Sequence edits in a minibinder against RsbW

The target is the serine/threonine-protein kinase RsbW from Microvirga.

Target sequence: MVSSISLSIDSDLDKVSLLARAVRALCQDLLSSDDQDAVELSLVEAINNVIKHGYHGERGKDVQVAVGLQADQVVIEVIDHAPPMPAQVLDTASEDRFDFDETDLDGIPEGGMGLALIRMNMDEVEYHSSGSENRLRMVKRVVPLSE

Starting minibinder: SNLLQEIRARLVPKDPTKKLKPEARLRVRLTYRLGGRKRVEVKEAAKKRVEVIFRVPAGTPVELRLLALGSPDIAPEVSLREVPAQ

A model of the two together, with the target as the first chain:
């Protein structure tokens, strides 16, 4: 079965878990408990990035998540209208580029740690910015039960 | 014999070891289009009735806006399933 639902909240850091837990619940029949954890964690980091770095903590903005439930995958897109994420943050978030001195965190652009966590937990992560809209697309593949 | 899409939203405490505060509410706004016309339904879950239910034709794209009121400890459960219309 294929389903499409969009959820939204106000841009409020205290409400991030509201949206992330709602999406986790939507996935519960398709994903293992570990994959549900990965989705929830990735969403919290993605939404925090939008509110903290896109909207700079400003309330009254929309944070929207589109969820596509498919037989073989869950597609989650976090949608905002903030300025686009800087290329440095995107490059730093690569897991294979997560190379830093544990005692020197000044070399990591703000926001890059959250995106690195997302890339570690999701099967595909793509960021697209066009016009006034940004989309972070995350995919978690559904593991067949017969495996 | 048409299928409906049933959307349930349930007011649940974020910490399962805690009770919902009496003032806790989850307001849910459902928006969708039917026959080219925009439809908006608003329902609110609270301690007296923790679950709200929406039904729309199956395959209809829907938007839910979630608003948690009266408590920081709300973690909604949202589910989606197809059910027979009759």
């Amino acid at each position: 079965m294929v389903s499409s639902i969009s959820l939204s909240i106000d841009s409020d850091l205290d409400k991030v878990s509201l949206l992330a837990r709602a999406v986790r619940a939507l996935c519960q029949d398709l994903l293992s408990s570990d994959d549900q954890d990965a989705v929830e964690l990735s969403l919290v980091e993605a939404i925090n990035n939008v509110i903290k770095h896109g909207y700079h903590g400003e309330r009254g903005k929309d944070v929207q998540v589109a969820v596509g439930l498919q037989a073989d995958q869950v597609v989650i897109e976090v949608i905002d209208h903030a300025p686009p994420m800087p290329a440095q943050v995107l490059d730093t978030a690569s897991e294979d580029r997560f190379d830093f001195d544990e005692t020197d965190l000044d070399g990591i652009p703000e926001g890059g740690m959250g995106l690195a966590l997302i890339r570690m937990n999701m099967d595909e992560v793509e960021y697209h910015s066009s016009g006034s809209e940004n989309r972070l697309r995350m995919v978690k593949r559904v593991v067949p039960l017969s495996e | 014999s048409n299928l409906l899409q049933e959307i349930r939203a349930r007011l649940v405490p974020k910490d399962p070891t805690k009770k919902l505060k009496p003032e806790a509410r989850l307001r849910v706004r459902l928006t969708y289009r039917l026959g080219g016309r925009k439809r908006v339904e608003v329902k609110e879950a609270a301690k007296k009735r923790v679950e709200v239910i929406f039904r729309v034709p199956a395959g209809t794209p829907v938007e839910l806006r979630l608003l948690a009121l009266g408590s920081p400890d709300i973690a909604p459960e949202v589910s989606l399933r197809e059910v027979p219309a009759q």

All structures and changes in binding described here are computed predictions, not measurements.

What happens when the first step changes the binder's leucine 80 to glycine and glutamate 82 to aspartate?

Predicted binding is much weaker, so the starting design remains the parent sequence, the one on which edits are made. In the parent, these strand 6 residues rest against the target's Ile5 and Met1, respectively. The variant cannot be placed reliably on the target. Losing leucine's hydrophobic side chain is a plausible cause, though the edits are not separated.

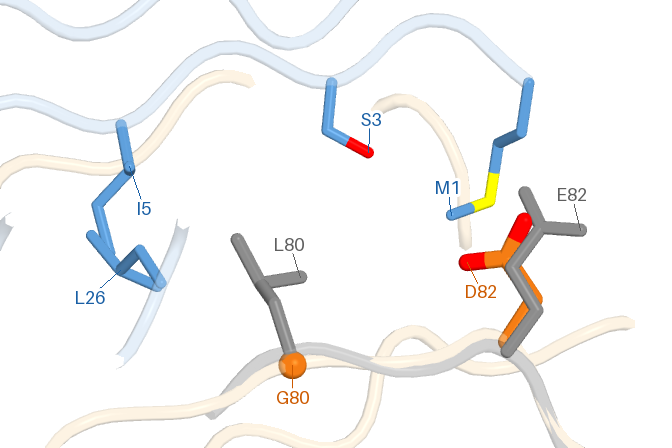
Leucine 80 to glycine and glutamate 82 to aspartate, overlaid on the parent's pose, with old side chains gray, new ones orange, and target Met1, Ser3, Ile5 and Leu26 blue. In every panel, a dashed line is a polar contact in that particular model; the text counts only contacts that most of the models share.

What does changing glutamate 63 to histidine, in the binder's strand 5, do?

The modelled interaction gets much stronger, and the edit joins the parent sequence. Glu63 only leans on the target's Ser6, whereas His63 hydrogen bonds to Ser6 and Ser8 and also fits against the target's Leu7 and Gln64. A ring that can donate and accept hydrogen bonds seems to suit these serines, at least in this parent.

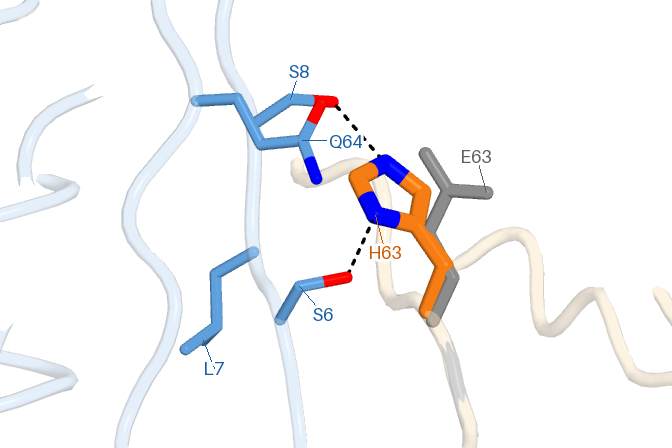
Glutamate 63 to histidine beside target Ser6, Leu7, Ser8 and Gln64.

How does the binder respond to changing leucine 80 to phenylalanine?

The edit is predicted to be harmful and is dropped. Leu80 touches the target's Ile5 and Leu26, bridging a strand and a helix. Phe80 lies against Met1 and Ser3 instead, and the binder's Glu82 loses its contact with Met1. The ring may be too bulky for the space leucine fills.

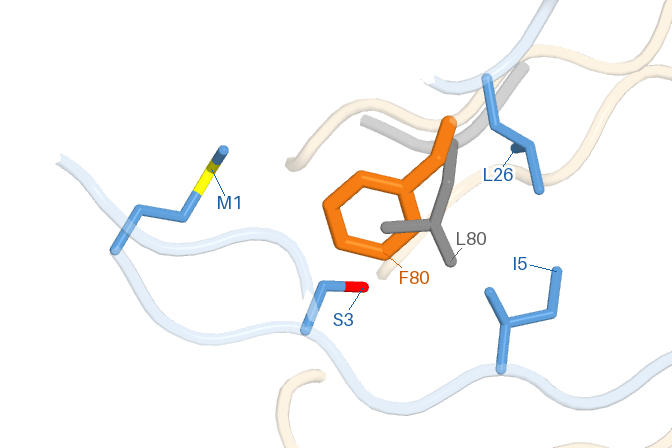
Leucine 80 to phenylalanine with target Met1, Ser3, Ile5 and Leu26.

What if a step combines leucine 64 to phenylalanine with glutamate 82 to aspartate?

Predicted binding is far weaker, and neither edit is kept. The parent's Leu64, in strand 5, makes backbone hydrogen bonds with the target's Ser6 and Ser8 while its side chain meets Ile5 and Leu7. The variant has no dependable bound structure. A larger ring could disturb this strand pairing, or the shorter Asp82 could lose touch with the target's Met1.

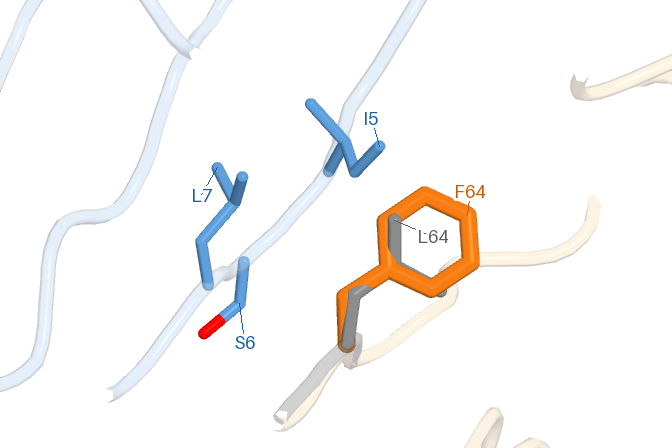
Leucine 64 to phenylalanine near target Ile5, Ser6 and Leu7.

How do isoleucine 74 to threonine and valine 78 to lysine, both in strand 6, fare?

The pair is predicted to be very harmful, so the parent stands. Its Ile74 only grazes the target's Leu18, but Val78 nestles against the target's Ala22 and Leu26 and makes a backbone hydrogen bond with Leu26. No convincing complex emerges for the variant, perhaps because lysine brings a charge into this nonpolar patch.

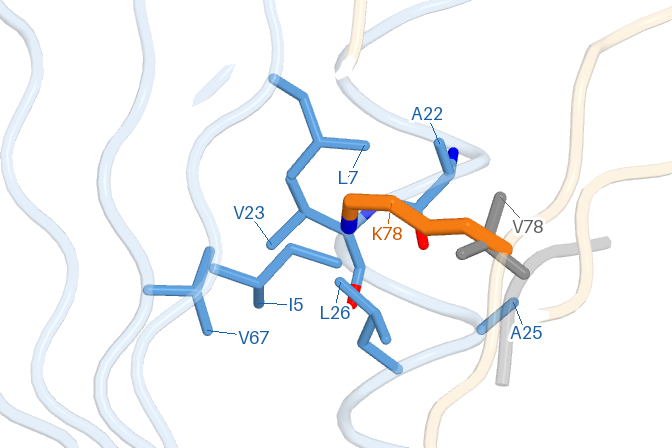
Valine 78 to lysine, overlaid on the parent's pose, near target Ile5, Leu7, Ala22 and Leu26.

What follows from changing serine 79 to phenylalanine and arginine 81 to aspartate?

The modelled interaction gets weaker, and both strand 6 edits are discarded. Ser79 brushes the target's Leu26, while Phe79 rests on Ala25. Arg81 has no regular partner, but Asp81 sits near the target's Asp29, where like charges may repel. Elsewhere, the binder's Arg65 gains contacts, but Lys14 loses its hydrogen bond to target Ser17 and Pro76 leaves target Ala22.

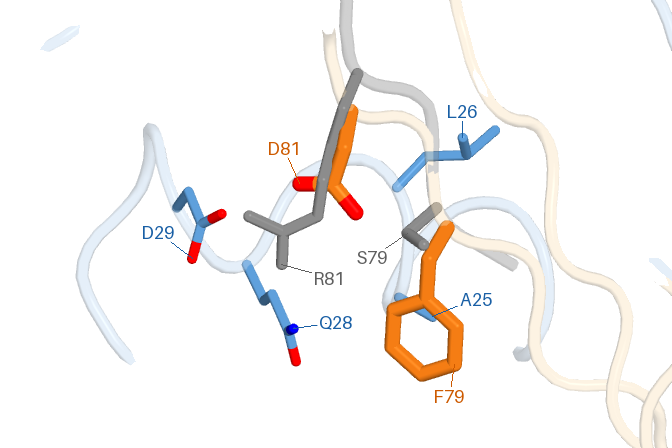
Serine 79 to phenylalanine and arginine 81 to aspartate with target Ala25, Leu26, Gln28 and Asp29.

What about valine 62 to asparagine together with valine 78 to arginine?

Predicted binding falls sharply, leaving the parent unchanged. Val62, in strand 5, pairs its backbone with the target's Ser4 and Ser6 and touches Ile5, while Val78 covers the target's Ala22 and Leu26. The variant's placement is uncertain. Both edits put polar groups against hydrophobic surface, so either could be responsible.

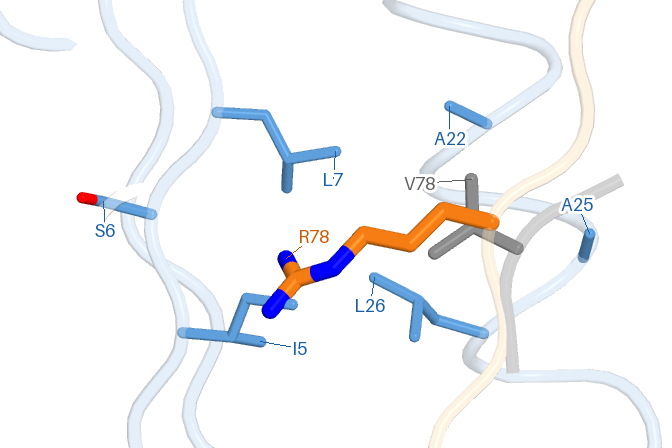
Valine 78 to arginine, overlaid on the parent's pose, near target Ile5, Leu7, Ala22 and Leu26.

How does a step changing valine 62 to tyrosine and leucine 66 to tryptophan turn out?

It is predicted to be strongly harmful and is not carried forward. Like Val62, the parent's Leu66 pairs with the target strand, bonding to the backbone of Ser8, and its side chain reaches the target's helical Leu18. The variant yields no trustworthy complex. Large aromatic rings may hold the strands too far apart to pair.

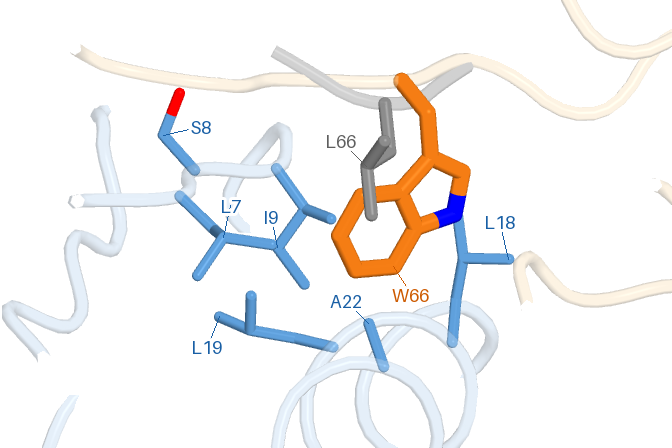
Leucine 66 to tryptophan, overlaid on the parent's pose, among target Leu7, Ile9, Leu18 and Ala22.

What is the effect of arginine 65 to glutamate with isoleucine 74 to lysine?

The modelled interaction gets far weaker, and the parent is retained. Arg65, in strand 5, hydrogen bonds to the target's Ser8 and forms salt bridges with Asp10 and Asp62. The variant has no reliable pose, but glutamate would be expected to repel those aspartates. Lys74 may also be unwelcome near the target's Leu18.

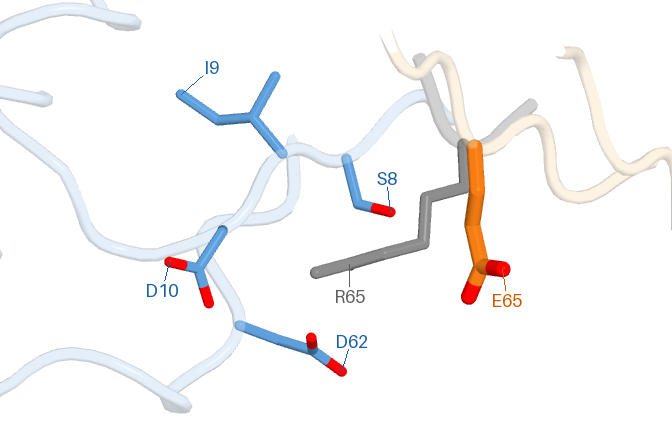
Arginine 65 to glutamate, overlaid on the parent's pose, with target Ser8, Ile9, Asp10 and Asp62.

What does serine 79 to phenylalanine do by itself?

Predicted binding is weaker, so Ser79 stays. The ring trades serine's light touch on the target's Leu26 for contact with Ala25 and Gln28, and the binder's Arg65 and Glu77 gain contacts too. Yet Lys14 again loses its hydrogen bond to target Ser17, and Pro76 its contact with target Ala22. Phenylalanine may shift the binder unfavorably even without Asp81.

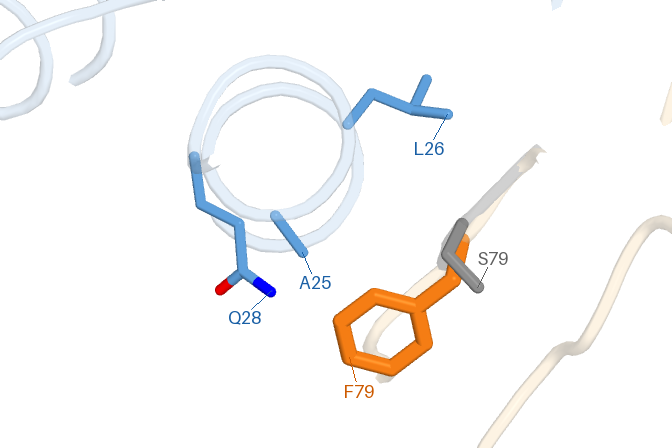
Serine 79 to phenylalanine beside target Ala25, Leu26 and Gln28.

What comes of changing arginine 29 to glutamate and proline 76 to alanine?

Predicted binding is much stronger, and this variant becomes the parent sequence. In strand 6, Pro76 lies against the target's Leu18 and Ala22. Ala76, which has the amide hydrogen that proline lacks, makes a backbone hydrogen bond with Ala22 instead. The binder's Ala68 moves from target Leu18 to Lys15 and its Glu77 meets target Ala25, while its Lys14 and Arg65 lose hydrogen bonds. Position 29, in strand 2, has no consistent target contact before or after, but neither edit can be given sole credit.

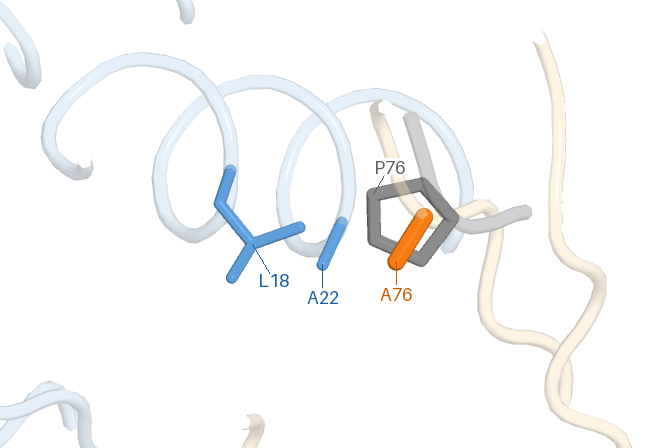
Proline 76 to alanine with target Leu18 and Ala22.

How do leucine 67 to aspartate and alanine 75 to isoleucine affect the design?

Together they are predicted to be helpful, and both enter the parent sequence. In strand 5, Leu67 hardly reaches the target's Leu18, whereas Asp67 forms a salt bridge with target Lys15. In strand 6, Ile75 keeps alanine's contact with the target's Arg21 and adds Ser17. Either gain might outweigh the loss of a backbone hydrogen bond from the binder's Lys14 to Arg21.

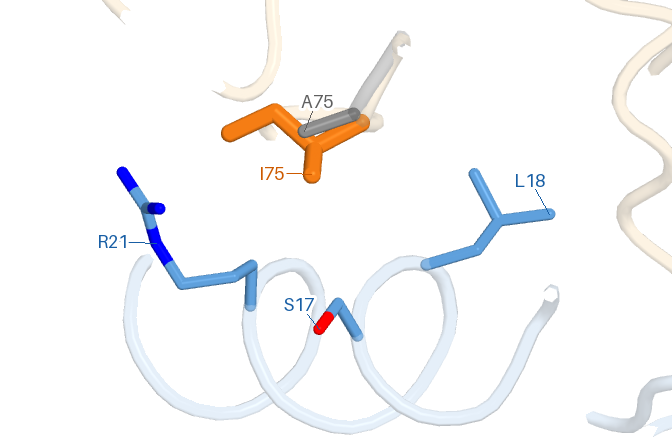
Alanine 75 to isoleucine near target Ser17, Leu18 and Arg21.

What happens on changing the binder's lysine 14 to valine and alanine 68 to glycine?

Predicted binding is about the same, and the parent is kept. Lys14, in a loop, rests on the target's Ser17, while Val14 only skims Arg21. Position 68, in strand 5, makes faint contact with the target's Lys15 and Leu18 either way. Neither side chain appears to contribute much here.

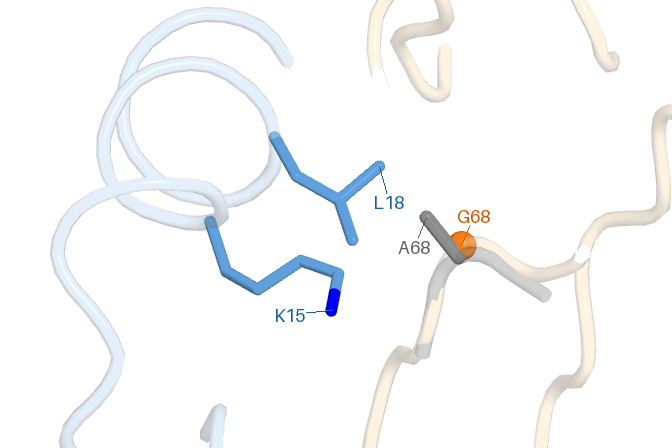
Alanine 68 to glycine beside target Lys15 and Leu18.

What if the step is leucine 64 to valine with valine 78 to glycine?

The modelled interaction gets much weaker, and the edits are set aside. Val64 keeps leucine's contacts with the target strand, but Gly78 scarcely reaches the target's Ala22 and Leu26 and loses the backbone hydrogen bond. The binder's Leu80 also leaves Leu26, Asp67 loses its salt bridge, and Glu77 exchanges target Ala25 for a salt bridge with Arg21. The contacts point toward position 78, though that edit is not tested alone.

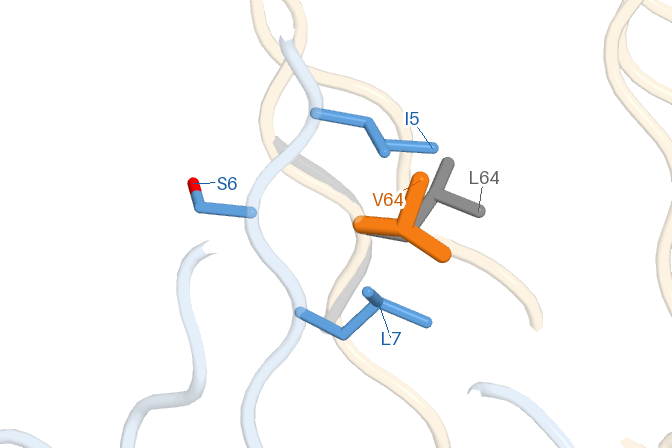
Leucine 64 to valine with target Ile5, Ser6 and Leu7.

What does changing histidine 63 to glutamate, the starting residue, do now?

The edit is predicted to be harmless but brings no gain, so His63 stays. Glu63 merely touches the target's Ser6, giving up histidine's hydrogen bonds and its contacts with Leu7, Ser8 and Gln64. The contacts do not explain why this costs so little. Histidine's earlier advantage may depend on the rest of the sequence.

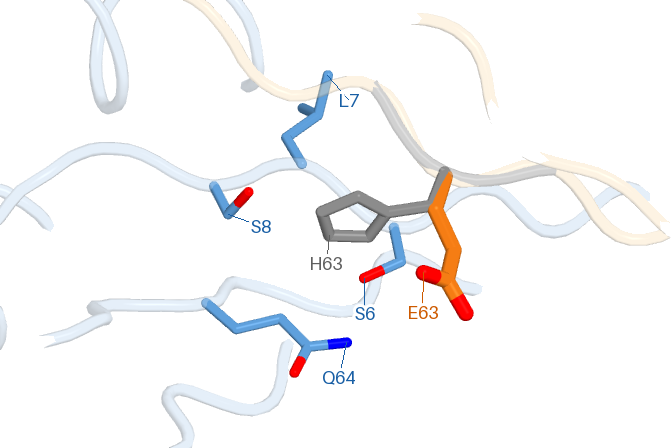
Histidine 63 to glutamate beside target Ser6, Leu7, Ser8 and Gln64.

How does the binder fare with glutamine 5 to valine and lysine 14 to phenylalanine?

The modelled interaction is essentially unchanged, and neither edit is adopted. In strand 1, Gln5 grazes the target's Ser4, and Val5 grazes Met1 and Ser3. Phe14 lies on target Ser17 as lysine does. The binder's Val62 gains a backbone hydrogen bond with Ser4 while Ile75 loses Ser17, changes that may offset each other.

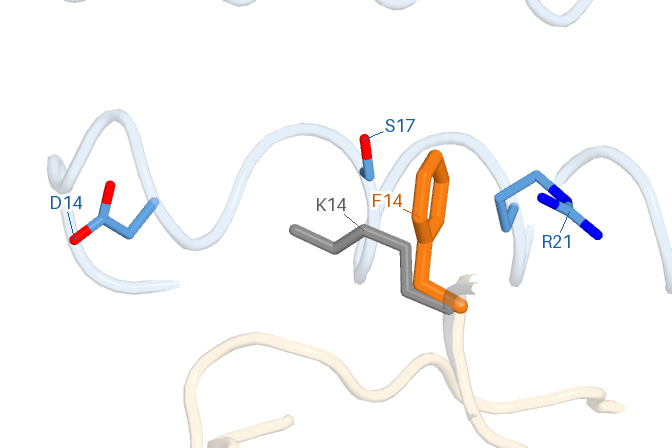
Binder lysine 14 to phenylalanine near target Asp14, Ser17 and Arg21.

What results from alanine 76 to proline with arginine 81 to lysine?

Predicted binding holds about level, and the parent stays. Pro76 lies against the target's Leu18 and Ala22 in place of alanine's backbone hydrogen bond, and position 81 still has no regular partner. The binder's Lys14 and Ala68 regain earlier contacts, while Glu77 leaves target Ala25 and Val78 loses its backbone bond to target Leu26. This cautions against crediting the earlier gain to Ala76 alone.

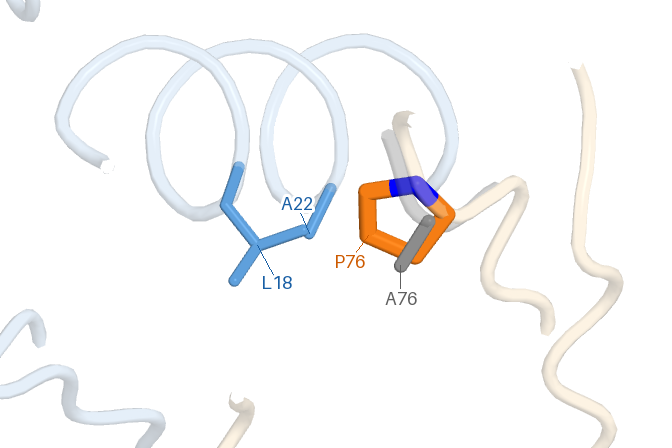
Alanine 76 to proline with target Leu18 and Ala22.

The best design overall carries arginine 29 to glutamate, glutamate 63 to histidine, leucine 67 to aspartate, alanine 75 to isoleucine and proline 76 to alanine. Its predicted binding is much stronger than that of the start, and its interface is modelled with confidence.

Final sequence: SNLLQEIRARLVPKDPTKKLKPEARLRVELTYRLGGRKRVEVKEAAKKRVEVIFRVPAGTPVHLRLDALGSPDIIAEVSLREVPAQ

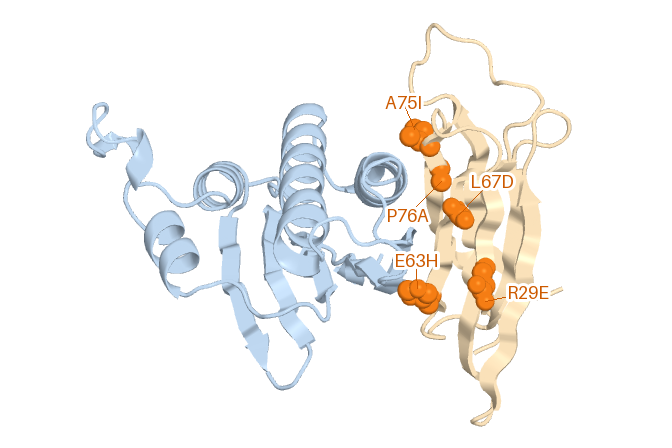
The whole final complex, with the target pale blue, the binder pale orange, and side chains that differ from the start as orange spheres.

What does this target want from a binder?

The predictions favor a strand that pairs with the target's backbone at Ser6 and Ser8, and a second strand along the target helix. Moderately sized aliphatic side chains at binder positions 62, 64, 66, 78 and 80 cover the target's Ile5, Leu7, Leu18, Ala22 and Leu26. Around them, the favored design has complementary charges, with Arg65 facing target Asp62 and Asp67 facing target Lys15, while Ile75 adds contact with the helix. His63 suits the target's serines, though its benefit depends on context. Binder position 76 appears to accept alanine or proline, position 14 is tolerant, and the role of Glu29 is unresolved.

The predictions disfavor phenylalanine at binder position 79 or 80. On the less direct evidence of paired edits, they also disfavor aromatic rings at 62, 64 or 66, positive charge at 78, glycine at 78 or 80, and an acidic side chain at 65 facing the target's aspartates.